The binder covers a face of Diorhovirus thioredoxin where nonpolar side chains on a helix and neighbouring strands lie among charged ones.

Target: MTVALIRTKGCQGCNIMVDILMQVVKAYAGSSGISFLIFDKTDVPNVILQYLGIKDFPTLVITSFERIVFDEEVVNCTLPKCKGDYFTILEGTQRYVDVTAAIEKYR

Starting antibody Fv: VH: QVQLQESGGDLVKPGGSLRLSCAASGFTISDFTMNWVRQAPGKGLEWLSSIRPAGGTTNYADSVKGRFTISRDNAKNSLYLQMNSLRAEDTAVYYCARFTYIIVGGEGEAYWGQGTLVTVSS VL: QSALTQPPSASGSPGQSVTISCTGTSSDIGGYDSVSWYQQHPGKAPKLMIYEVSYRASGVPDRFSGSKSGNTASLTVSGLQAEDEADYFCSSEDEDYNWVFGGGTKLTVL

Modelled complex:
Amino acid sequence: MTVALIRTKGCQGCNIMVDILMQVVKAYAGSSGISFLIFDKTDVPNVILQYLGIKDFPTLVITSFERIVFDEEVVNCTLPKCKGDYFTILEGTQRYVDVTAAIEKYR
Amino acid sequence: QVQLQESGGDLVKPGGSLRLSCAASGFTISDFTMNWVRQAPGKGLEWLSSIRPAGGTTNYADSVKGRFTISRDNAKNSLYLQMNSLRAEDTAVYYCARFTYIIVGGEGEAYWGQGTLVTVSS
Amino acid sequence: QSALTQPPSASGSPGQSVTISCTGTSSDIGGYDSVSWYQQHPGKAPKLMIYEVSYRASGVPDRFSGSKSGNTASLTVSGLQAEDEADYFCSSEDEDYNWVFGGGTKLTVL
């Protein structure tokens, strides 16, 4: 599974969310099969932001995919695993407990 | 295992052209922002250019803007730097790099190639 | 292209601590927490030591630490060892999404 934080410049709460993400990383340090990533908004194609419905930052994307997939194949995928239940989108600054609860949904 | 391997560095006369290649293995190049960085002999690191994931938005340092072009070939999992109108001050070791960090159980990583030497001299 | 100012050299004896500064502007270090520190031994590619101001890269010993105050980032190397003798570079993303590097600091272990 992948947990990706998407941030941008001039973003209130982005630094707070980095710190919360690092606490979550420590809590899962003994776990396998979880990747944690930080991306800037400009690293994500606009078509992906639109497909996932991402409007505000910071945003946390949680998915069961082992590889981060920020390409047009995501929006063109017809397989059941590409449909909405495989992505959890948490917009804005999140609490630690809400992040861990969302991760546990995929385990 | 992630690896980046540059090639194409050579001796070129001023005003000449050269194309550098960077082969990536262990990851899909189109998923990450890729960069070119150079280091002149005895000098520091200078960022030159980046290319973003799918969509291919590019950025350039002022020192190379209009002379250098970054590109990638996703089918070959490779990054390129086309260098035109070369000058003596372009003499350097050229690196390709991925600056995107992966935090897996505390793994923050950046990946750099070994570098390829470009010499611009009469 | 100048961006970040580092002292050209630093030194310390084995077991001591050394701090290397990296000064930028409100448009890079001051405005964003994308500061990284790289170690480079002669003839080798740079190796990531610290990212996001204060987080150690994988396999980096605890004696390396990073911090930031205002427009100045700092790398502290405690418990100096002979293998720490290298060039150290800071980097940051700027407000235009370009990357900027410091000029480098040559650390000598006496």

Every structure and binding change here is computed from modelled interfaces, not measured. Binder residues carry H: (heavy chain) or L: (light chain) and are numbered sequentially along each chain; target residues have no prefix. Each variant is made from, and compared with, the best design so far, called the template.

## Variant 1

Q: H:Ala54 rests against Asp71, and H:Gly105 grazes Ala29. Would threonine in place of H:Ala54 and arginine in place of H:Gly105 hurt predicted binding?

A: Yes, they are predicted to hurt. No reliable pose emerges, so crowding by the larger side chains is only a guess.

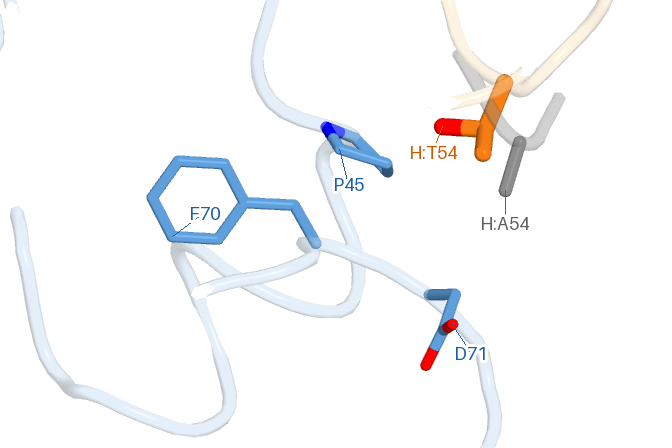
Threonine (orange) in place of H:Ala54 (gray), near the target's Pro45, Phe70 and Asp71 (blue). The close-ups each come from a single predicted structure, whose polar contacts are dashed; some don't hold up in repeat predictions, and the text doesn't count them.

## Variant 2

Q: H:Ile103 nestles against Met22, Val25 and Phe36; L:Tyr32 lies along Arg7, Thr8 and Lys9 and hydrogen-bonds to Asp40. Is a variant with valine in place of H:Ile103 and phenylalanine in place of L:Tyr32 expected to bind less well than the template?

A: Yes, weaker binding is predicted. The new contacts are uncertain; reduced nonpolar bulk or the missing hydroxyl could be responsible.

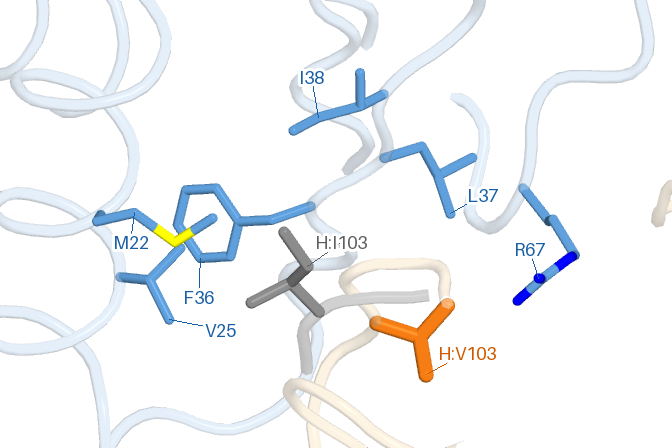
Valine in place of H:Ile103, near Met22, Val25 and Phe36.

## Variant 3

Q: Framework residue L:Tyr51 brushes Met22. What happens with histidine in its place?

A: Predicted binding stays level, and the template stands. Histidine also only brushes Met22, and contacts gained elsewhere with Arg7 and Ile38 bring no evident benefit.

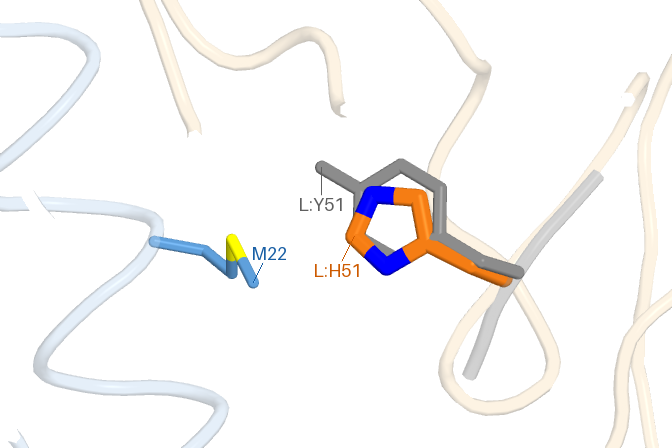
Histidine in place of L:Tyr51, beside Met22.

## Variant 4

Q: L:Glu52 forms a salt bridge with Arg7; L:Tyr55 hydrogen-bonds to Asp19 and leans on Met22. Would glutamine in place of L:Glu52 and phenylalanine in place of L:Tyr55 hurt predicted binding?

A: Yes, they are predicted to hurt badly. There is no dependable pose, but both keep roughly their shape, which points to the lost charge, the lost hydroxyl or both.

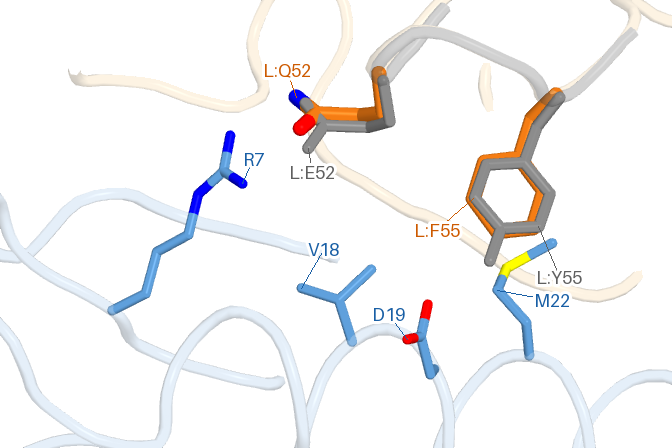
Glutamine in place of L:Glu52 and phenylalanine in place of L:Tyr55, overlaid on the earlier pose near Arg7, Asp19 and Met22.

## Variant 5

Q: H:Thr28 just reaches Arg67. Is a variant with leucine in its place expected to bind less well than the template?

A: No, comparable binding is predicted, and threonine stays. Leucine settles against Arg67 and H:Ala54 meets Pro45, but these contacts seem worth little.

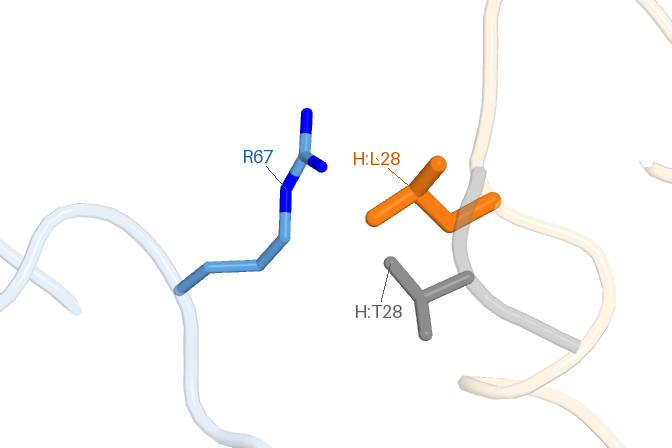
Leucine in place of H:Thr28, beside Arg67.

## Variant 6

Q: L:Glu93 lies against Lys9, near the like-charged Asp40, and L:Glu95 skims Lys9. What happens with glutamine in place of each?

A: Predicted binding deteriorates sharply, with no trustworthy pose. Attraction to Lys9 may matter more than any repulsion from Asp40.

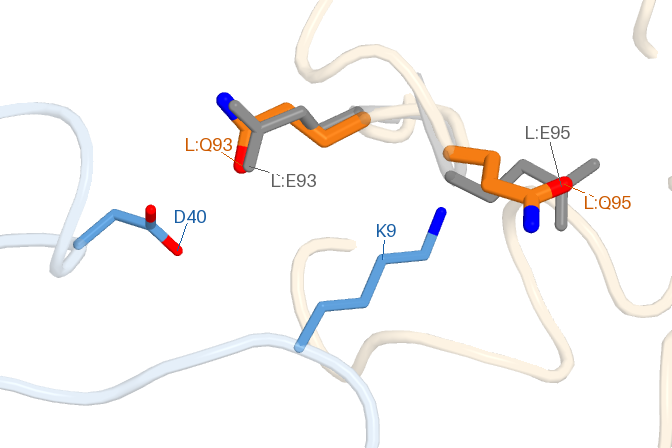
Glutamine in place of L:Glu93 and L:Glu95, near Lys9 and Asp40.

## Variant 7

Q: H:Gly105 grazes Ala29; L:Tyr97 hydrogen-bonds to Thr8 and contacts Lys9, Asp40 and Thr42. Would arginine in place of H:Gly105 and aspartate in place of L:Tyr97 hurt predicted binding?

A: Yes, a large loss is predicted, and the pose is unresolved. Trading a broad ring for a negative charge near Asp40 could be costly, though the arginine, shared with variant 1, is also suspect.

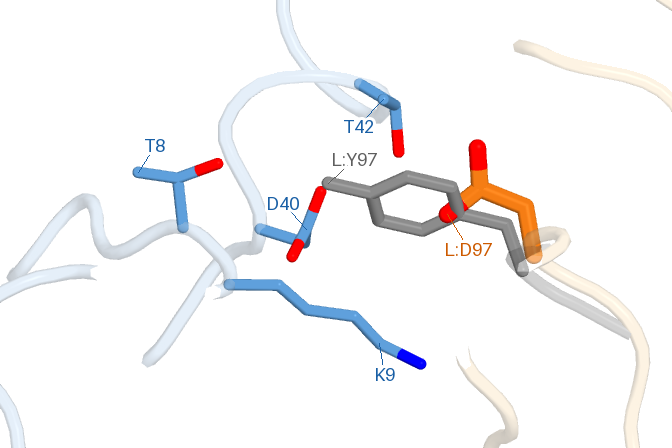
Aspartate in place of L:Tyr97, overlaid on the earlier pose near Thr8, Lys9, Asp40 and Thr42.

## Variant 8

Q: H:Val104 has no lasting target contact, while L:Tyr32 meets Arg7, Thr8, Lys9 and Asp40. Is a variant with alanine in place of H:Val104 and tryptophan in place of L:Tyr32 expected to bind less well?

A: Yes, much weaker binding is predicted. No clear pose shows why; tryptophan may be too bulky, or alanine may unsettle CDR-H3.

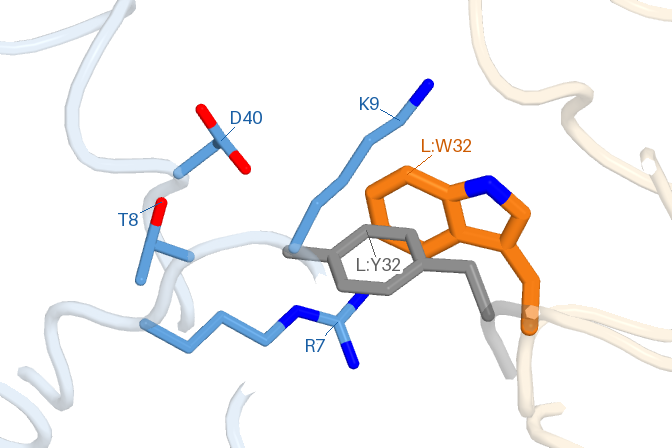
Tryptophan in place of L:Tyr32, near Arg7, Thr8, Lys9 and Asp40.

## Variant 9

Q: L:Tyr32 has those same partners, and L:Ser54 has no consistent one. What happens with aspartate in place of L:Tyr32 and lysine in place of L:Ser54?

A: Predicted binding improves, and both substitutions enter the template. L:Asp32 forms a salt bridge with Lys9, and L:Lys54 another with Asp19. Matching the target's charges is the likely reason, though the two contributions cannot be separated.

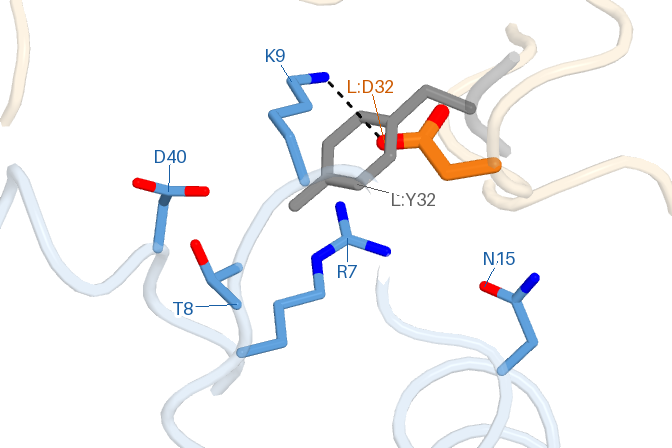
Aspartate in place of L:Tyr32, near Arg7, Lys9 and Asp40.

## Variant 10

Q: H:Thr28 and H:Gly106 lightly touch Arg67 and Val25, respectively. Would proline in place of H:Thr28 and glutamine in place of H:Gly106 hurt predicted binding?

A: No, little effect is predicted, and neither is kept. Proline still grazes Arg67, and glutamine finds no steady partner. Lost packing of H:Thr100 on Phe39 and H:Ile103 on Phe36 appears tolerable.

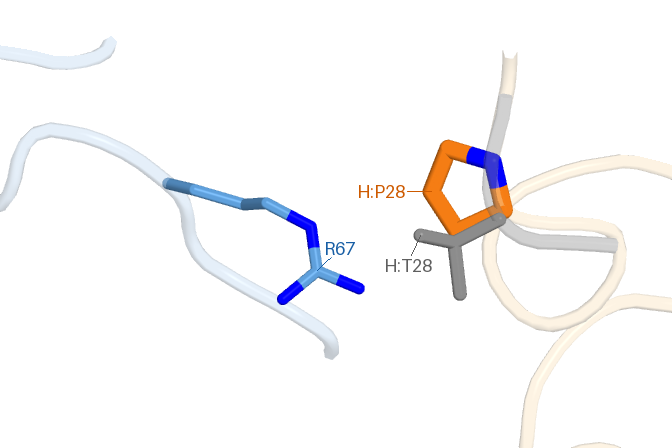
Proline in place of H:Thr28 beside Arg67, with the old binder overlaid on the new pose.

## Variant 11

Q: H:Gly106 skims Val25, and L:Asp32 pairs with Lys9. Is a variant with alanine in place of H:Gly106 and tyrosine in place of L:Asp32 expected to bind less well than the template?

A: Yes, weaker binding is predicted. Alanine makes no stable contact, tyrosine merely rests on Lys9, and L:Glu93 loses a backbone hydrogen bond to that lysine. Since H:Gly106 tolerates replacement in variant 10, the lost salt bridge is the likelier cause.

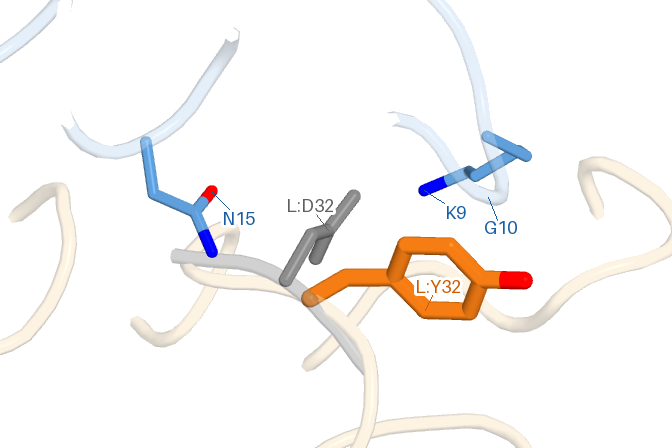
Tyrosine in place of L:Asp32, near Lys9, Gly10 and Asn15.

## Variant 12

Q: L:Tyr55 hydrogen-bonds to Asp19 and covers Met22. What happens with serine in its place?

A: Predicted binding deteriorates. Serine loses the hydrogen bond and hardly reaches Met22, suggesting that the ring both supplies packing and positions the hydroxyl.

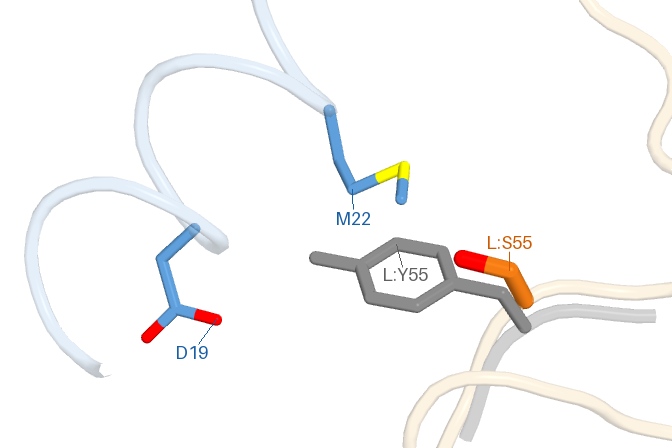
Serine in place of L:Tyr55, near Asp19 and Met22.

## Variant 13

Q: H:Ile102, in CDR-H3, sits against Leu37. Would glutamate in its place hurt predicted binding?

A: No, it is actually predicted to help, and it joins the template. Glutamate keeps the Leu37 contact and adds a hydrogen bond to Ser35. Its carbon stem and polar tip apparently suit this mixed stretch of strand.

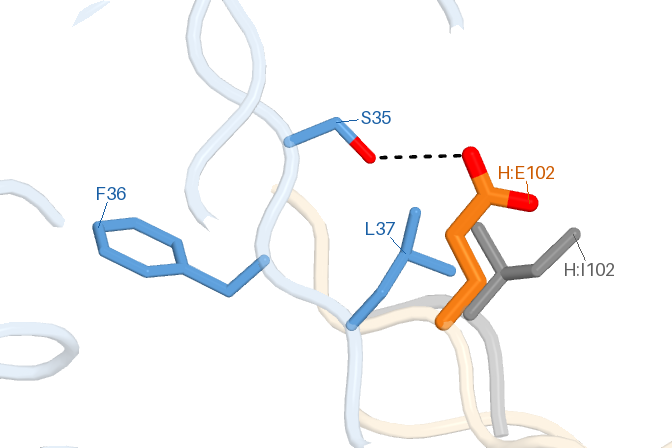
Glutamate in place of H:Ile102, near Ser35, Phe36 and Leu37.

## Variant 14

Q: H:Phe32 presses on Phe39, and L:Asp32 pairs with Lys9. Is a variant with histidine in place of H:Phe32 and asparagine in place of L:Asp32 expected to bind less well?

A: Yes, weaker binding is predicted. Histidine still meets Phe39, but neutral asparagine only grazes Lys9. That again implicates the salt bridge, without clearing histidine.

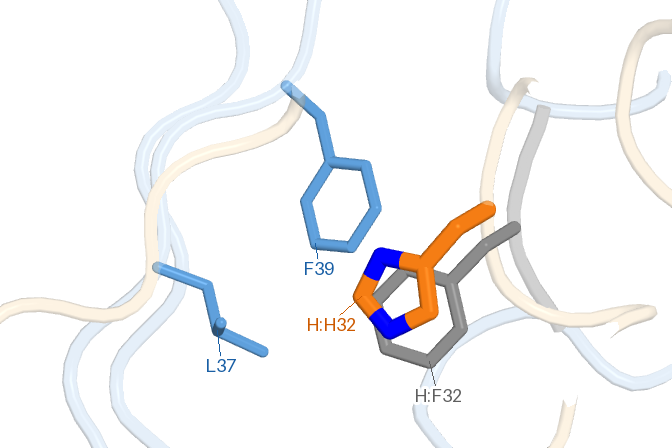
Histidine in place of H:Phe32, near Leu37 and Phe39.

## Variant 15

Q: H:Thr28 brushes Arg67, and L:Gly31 has no regular partner. What happens with tyrosine in place of H:Thr28 and leucine in place of L:Gly31?

A: Predicted binding improves, and both are carried forward. Tyrosine lies against Arg67, leucine covers Lys9 and Gly10, and L:Asp32 gains a hydrogen bond to the Gly10 backbone. Packing on Arg67 does little in variant 5, so L:Leu31 may matter more, but neither is tested alone.

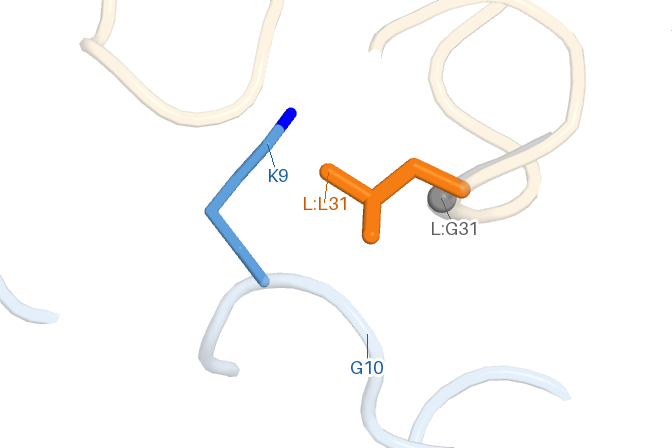
Leucine in place of L:Gly31, near Lys9 and Gly10.

## Variant 16

Q: H:Thr33 hydrogen-bonds to Asp43, and H:Gly55 just reaches Glu72. Would serine in place of H:Thr33 and aspartate in place of H:Gly55 hurt predicted binding?

A: Yes, they are predicted to hurt. Serine keeps the hydrogen bond, aspartate finds no steady partner, and neighbours lose contacts with Pro45 and Phe70. Repulsion from Glu72 or loss of glycine's flexibility may shift CDR-H2, though serine could contribute.

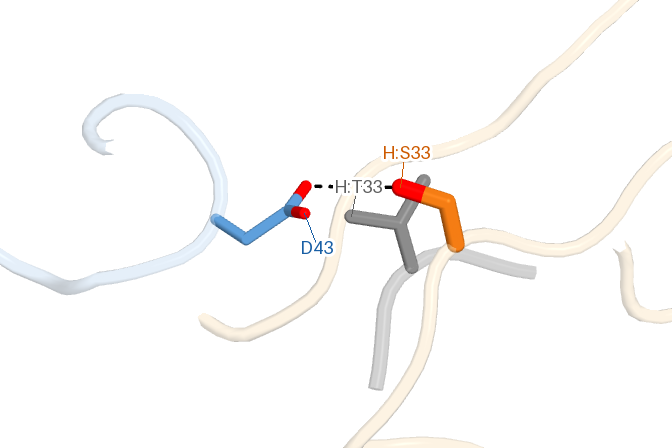
Serine in place of H:Thr33, beside Asp43.

## The resulting design

Variant 15 is the best overall, carrying H:Tyr28, H:Glu102, L:Leu31, L:Asp32 and L:Lys54. It is predicted to bind far better than the start, with moderate confidence in the modelled interface.

Final sequence: VH: QVQLQESGGDLVKPGGSLRLSCAASGFYISDFTMNWVRQAPGKGLEWLSSIRPAGGTTNYADSVKGRFTISRDNAKNSLYLQMNSLRAEDTAVYYCARFTYEIVGGEGEAYWGQGTLVTVSS VL: QSALTQPPSASGSPGQSVTISCTGTSSDIGLDDSVSWYQQHPGKAPKLMIYEVKYRASGVPDRFSGSKSGNTASLTVSGLQAEDEADYFCSSEDEDYNWVFGGGTKLTVL

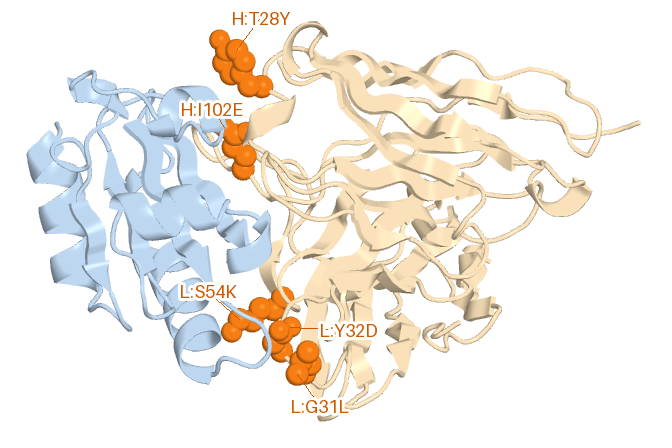
The final complex, with the target pale blue, the binder pale orange and the changed side chains as orange spheres.

## What this target wants

In the light chain, the predictions favor complementary charges: L:Asp32 and L:Glu93 at Lys9, L:Glu52 at Arg7, and L:Lys54 at Asp19. They also favor tyrosines that both pack and hydrogen-bond, L:Tyr55 at Met22 and Asp19 and L:Tyr97 around Asp40, probably helped by L:Leu31 over Lys9 and Gly10.

In the heavy chain, they favor nonpolar H:Ile103 against Met22, Val25 and Phe36, aromatic H:Phe32 on Phe39, and H:Glu102 reaching across Leu37 to Ser35. The position facing Arg67, held by H:Tyr28, accepts varied side chains.

They argue against shortening L:Tyr55 and, less certainly because those substitutions come in pairs, against neutralizing the acids facing Arg7 and Lys9, putting aromatics in place of L:Asp32, arginine in place of H:Gly105, or aspartate in place of L:Tyr97 or H:Gly55.